The target is 5-carboxymethyl-2-hydroxymuconate isomerase from Streptomycetaceae.

Target sequence: MPHLTVEYSANTAGSFDPRSLAEDLHQAVVTIAGGRAGGCKTRFVRQDEVYIADGSPHYAMVHLEIALLSGRTAETKRALSAAAIDLLRRHVAPMPRFEVQCSVDIRDLDGDAYARHDEPRTEQ

Starting nanobody, numbered sequentially along the chain: EVQLVESGGGLVQPGGSLTLSCAASGFTLSGTFNAWYRQAPGKKRELVAGIGASGGKFYMDSVKGRFTISRDNAKNSVYLQMNSLRAEDTAVYYCARRERYRSYEGDDMDSWGQGTLVTVSS

Structures and outcomes here are computed rather than measured, with each mutation judged by how a structure prediction model scores the interface.

## Lys57 to Leu

Changing the binder's Lys57 to Leu, in CDR2, is computed to be unfavorable. The lysine lies against target Arg90, bringing two positive charges together. Leucine removes that repulsion, yet the mutant cannot be placed on the target with confidence, so neutralizing this position is apparently not enough.

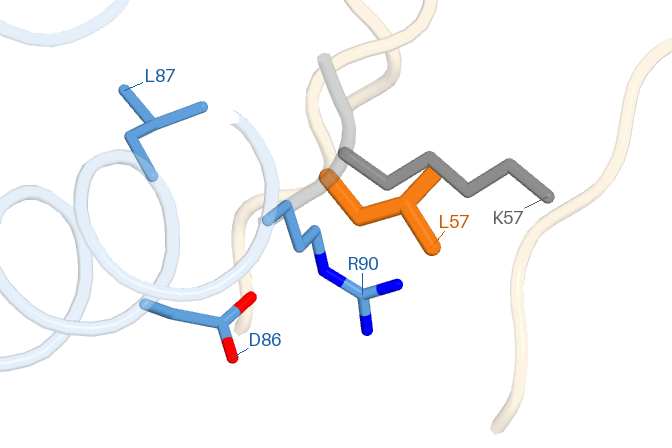
Lys57 to Leu, with the old side chain in gray, the new one in orange, and target Asp86, Leu87 and Arg90 in blue. In every panel, a dashed line is a polar contact in that particular model; the text counts only contacts that most of the models share.

## Phe58 to Met

The CDR2 mutant Phe58 to Met ranks lower than the starting design. The phenyl ring covers a nonpolar patch formed by target Ala28, Ile32 and Ala83, all in helices. With methionine the docking becomes uncertain, which suggests that a flexible chain is a poor substitute for a broad, rigid ring.

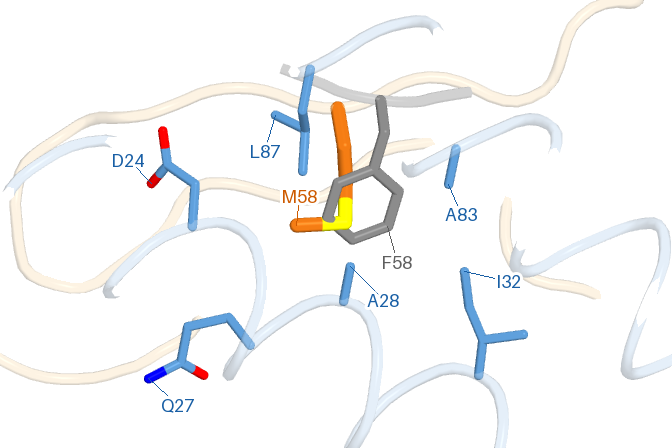
Phe58 to Met among target residues including Ala28, Ile32 and Ala83.

## Lys57 to Ile

Lys57 to Ile is predicted to be helpful, and this mutant becomes the current lead. Isoleucine keeps the contact with target Arg90 without presenting a like charge. Since the equally neutral leucine ranks lower, shape probably matters too: branching close to the backbone may steady the loop.

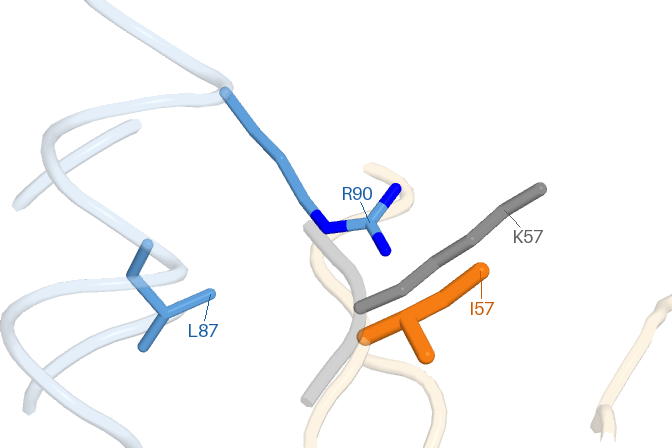
Lys57 to Ile beside target Leu87 and Arg90.

## Arg98 to Gln

In CDR3, Arg98 to Gln is far inferior to the current lead by the score. Arginine hydrogen-bonds to target Gln27 and Thr31, one helical turn apart, whereas the mutant has no reliable binding mode. Glutamine can also donate hydrogen bonds, but it may be too short to span these partners.

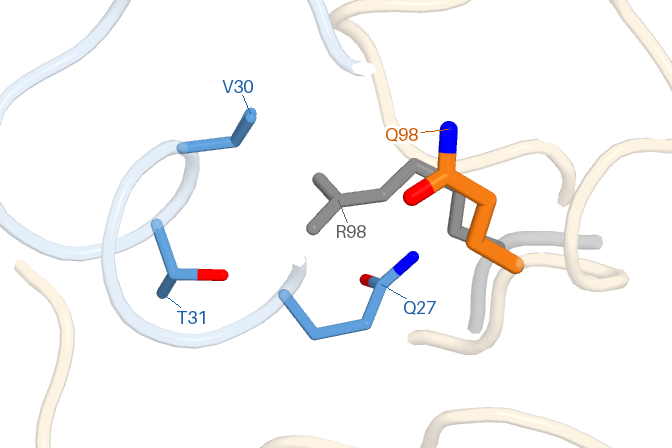
Arg98 to Gln with target Gln27, Val30 and Thr31.

## Gly55 to Ala

Gly55 to Ala, in CDR2, is predicted to be very harmful. The glycine only grazes target Asp24, so its contacts do not explain why an added methyl group leaves the complex in doubt. The loop may need a backbone conformation that glycine adopts more easily.

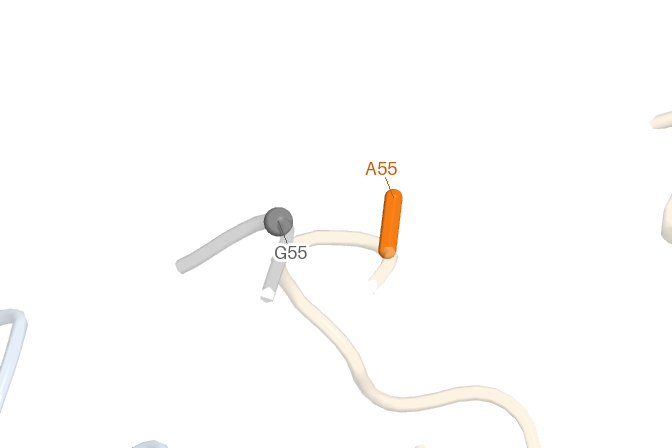
Gly55 to Ala, with no target residue near enough to be drawn.

## Phe33 to His

Mutating Phe33 to His in CDR1 is computed to be strongly unfavorable. Phenylalanine rests on target Gln27 and Thr31, and with histidine the model settles on no convincing arrangement. Both target residues are polar, but their carbon atoms offer a surface that may better suit the larger, nonpolar ring.

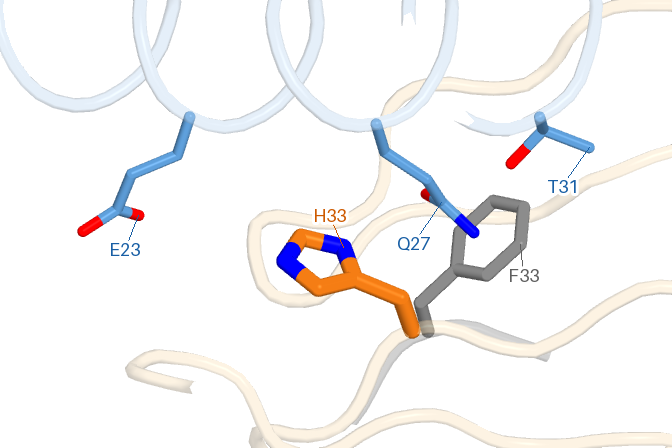
Phe33 to His with target Glu23, Gln27 and Thr31.

## Arg100 to Ile

The CDR3 mutant Arg100 to Ile ranks far lower than the current lead. Arginine forms a salt bridge with target Glu23, for which isoleucine has neither the charge nor the reach. Losing that pair plausibly accounts for the mutant's uncertain placement.

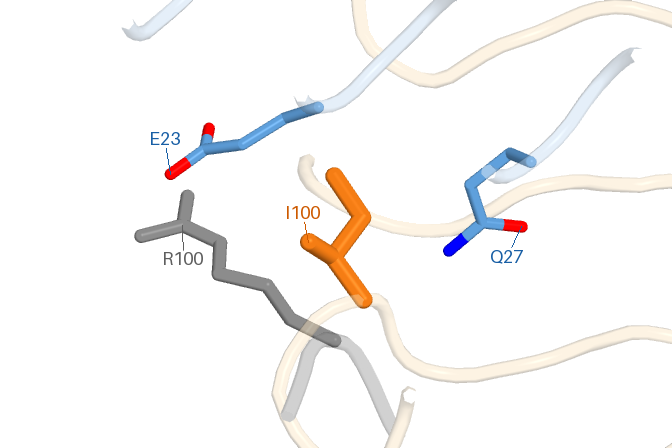
Arg100 to Ile near target Glu23 and Gln27.

## Asp107 to Thr

By the score, Asp107 to Thr in CDR3 is markedly inferior. The aspartate leans on target Val30, and the mutant yields no dependable complex. That contact does not explain the result, because threonine ought to tolerate a valine neighbor.

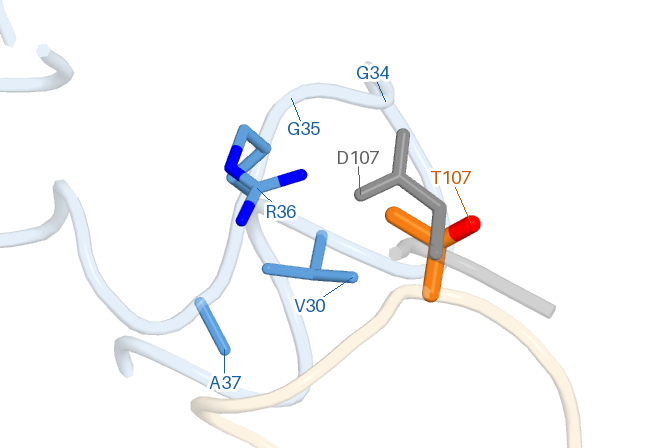
Asp107 to Thr with target Val30 and the stretch from Gly34 to Ala37.

## Arg100 to Tyr

Arg100 to Tyr is computed to be highly unfavorable. Tyrosine could offer target Glu23 a hydrogen bond in place of the salt bridge, but no well-defined docking emerges. Together with the isoleucine mutant, this suggests that the binder needs a positive charge here.

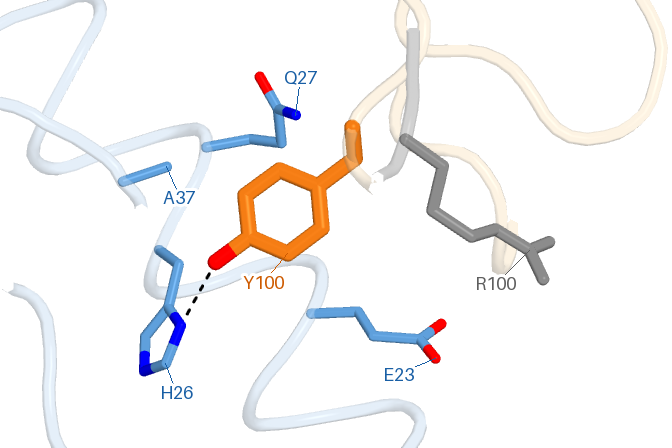
Arg100 to Tyr with target Glu23, His26, Gln27 and Ala37.

## Gly56 to Asn

Changing Gly56 to Asn in CDR2 is predicted to be severely harmful. Glycine hydrogen-bonds through its backbone to target Asp24, while the mutant's position on the target is unresolved. A side chain may obstruct this close approach or alter the turn that allows it.

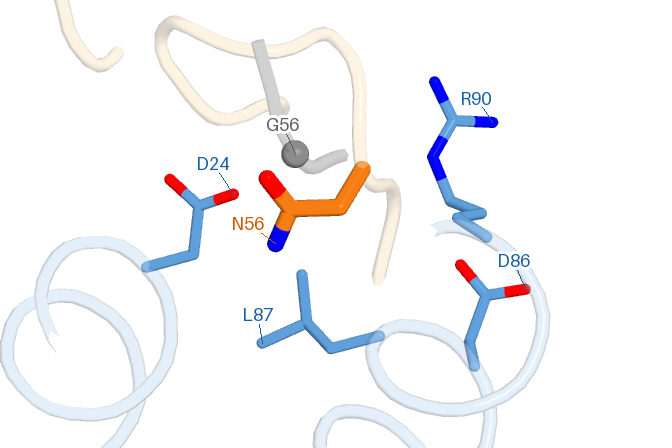
Gly56 to Asn with target Asp24, Asp86, Leu87 and Arg90.

## Ile57 to Pro

Ile57 to Pro ranks higher and is carried forward as the current lead. Proline lies against target Arg90 as isoleucine does, and the differences appear elsewhere. Binder Ala53 and Arg100 gain packing against target Glu23, and binder Lys64 gains a hydrogen bond to the backbone of target Ala82. Meanwhile, binder Tyr104 and Asp107 lose contact with target Gly38 and Val30, respectively. A preference for a neutral residue that restricts the backbone would fit all the variants at position 57.

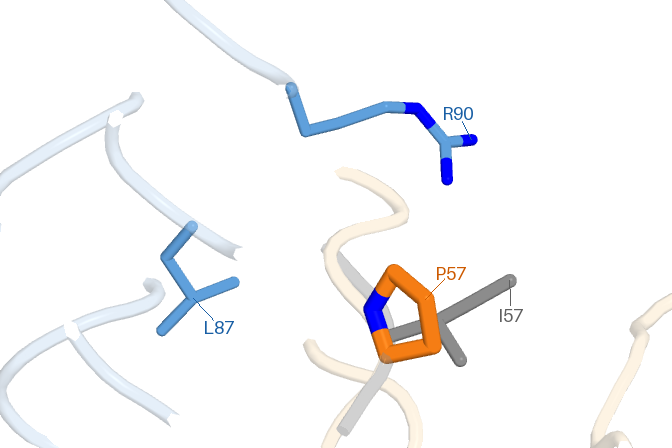
Ile57 to Pro beside target Leu87 and Arg90.

## Phe58 to Thr

Phe58 to Thr gives a mutant that is greatly inferior by the score. In the current lead, the ring touches target Ala28, Thr31, Ile32 and Ala83, but with threonine the model loses confidence in the complex. Like methionine, this small polar residue probably cannot cover the patch as the ring does.

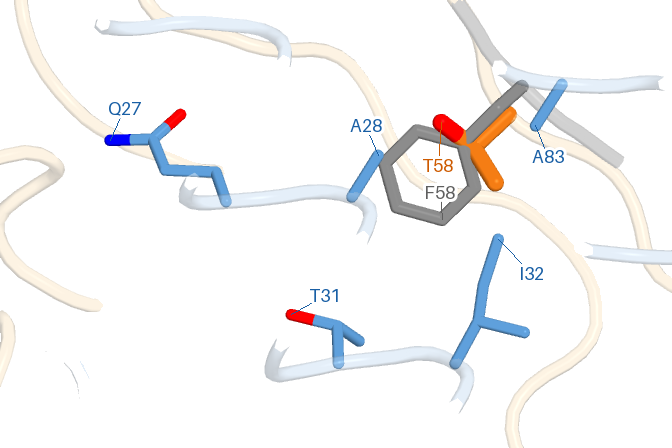
Phe58 to Thr, laid onto the earlier design's pose, with target Gln27, Ala28, Thr31, Ile32 and Ala83.

## Gly56 to Arg

The mutant Gly56 to Arg ranks much lower. Glycine meets target Asp24 with its backbone, and although arginine could in principle pair with that carboxylate, no trustworthy binding mode results. As with asparagine, the likely problem is having a side chain here at all.

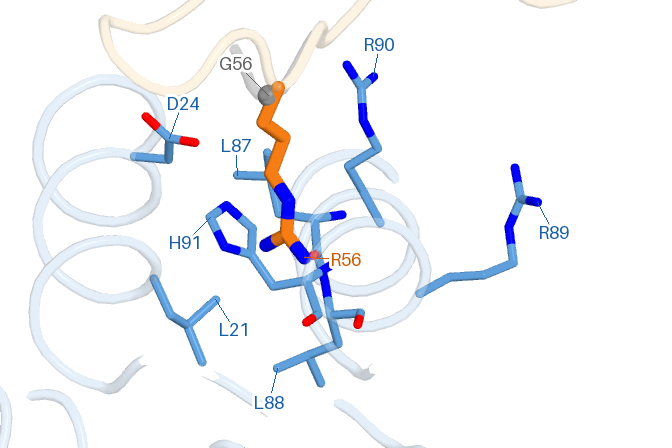
Gly56 to Arg, overlaid on the earlier design's pose, with target residues including Asp24, Leu87 and Arg90.

## Ser103 to Asp

Ser103 to Asp, in CDR3, is computed to be strongly favorable, and it joins Pro57 in the current lead. Serine has no consistent contact with the target. Aspartate lies along Arg36 in a target loop, forms a salt bridge with it, and hydrogen-bonds to the backbone of target Gly38. A carboxylate suits both a guanidinium group and a backbone amide, so it probably gives CDR3 an additional anchor.

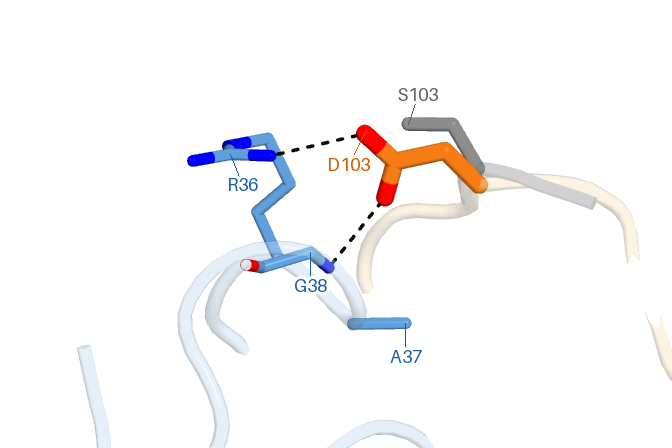
Ser103 to Asp with target Arg36, Ala37 and Gly38.

## Gly56 to Arg alongside Asp103

Made in the lead that carries Asp103, Gly56 to Arg is predicted to be very harmful. The glycine's backbone bond to target Asp24 again gives way to an uncertain complex. The added CDR3 contacts apparently cannot compensate for disturbing CDR2.

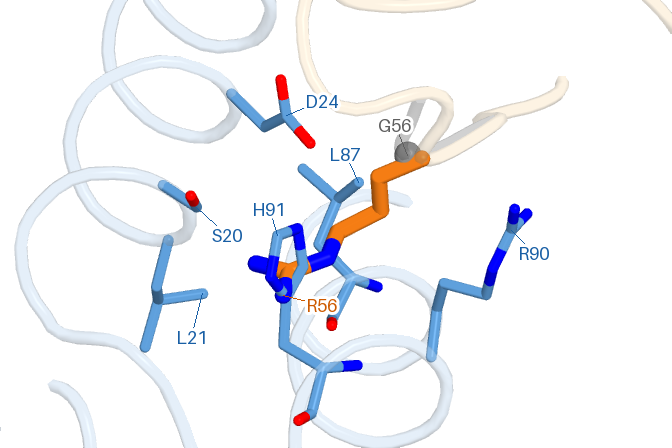
Gly56 to Arg, superimposed on the earlier design's pose, with target residues including Ser20, Asp24 and Arg90.

## Asp103 to Gly

Asp103 to Gly ranks far lower, so the current lead keeps its aspartate. Glycine retains none of the contacts with target Arg36 and Gly38. Binder Ala53 also loses its contacts with target Glu23 and Gln27, and binder Tyr104 comes away from Gln27, although binder Arg98 gains a hydrogen bond to that residue. The poorer ranking of both serine and glycine points to the carboxylate as the useful feature.

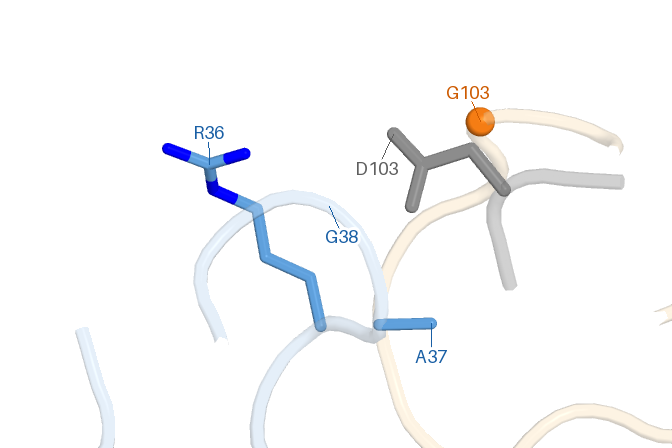
Asp103 to Gly with target Arg36, Ala37 and Gly38.

## The resulting design

The best design overall carries Lys57 to Pro and Ser103 to Asp. It ranks far higher than the starting nanobody, and its interface is predicted with confidence.

Final sequence: EVQLVESGGGLVQPGGSLTLSCAASGFTLSGTFNAWYRQAPGKKRELVAGIGASGGPFYMDSVKGRFTISRDNAKNSVYLQMNSLRAEDTAVYYCARRERYRDYEGDDMDSWGQGTLVTVSS

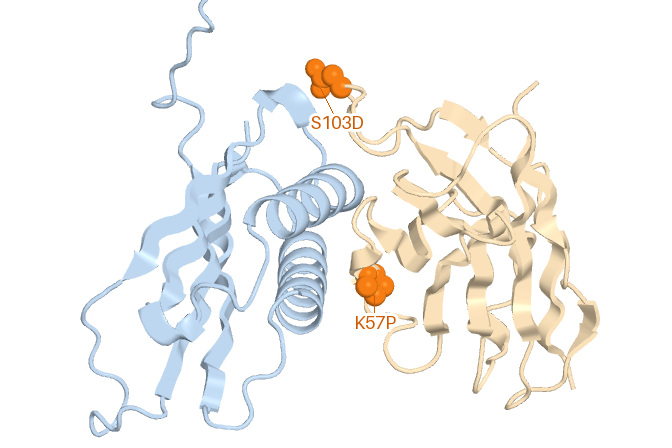
The final complex, with the target in pale blue, the binder in pale orange, and the changed side chains Pro57 and Asp103 as orange spheres.

## What the target wants from a binder

The predictions favor nonpolar aromatic rings against the target's helices, with binder Phe33 on Gln27 and Thr31, and binder Phe58 on Ala28, Ile32 and Ala83. Around them, they favor a long hydrogen-bond donor, Arg98, reaching target Thr31, and complementary charges: Arg100 for target Glu23 and Asp103 for target Arg36. Framework Lys64 also pairs with target Asp86 in the model, though no mutant tests it.

In CDR2, the preferred pattern is glycine at positions 55 and 56, near target Asp24, followed by a neutral, conformationally restricted residue against target Arg90. Proline ranks highest there and isoleucine next, while leucine is disfavored. The predictions argue against adding side chains to either glycine, replacing the phenyl rings with smaller or more flexible groups, or removing the charges at binder positions 98, 100 and 103. Threonine in place of Asp107 is also disfavored, for reasons the contacts leave open.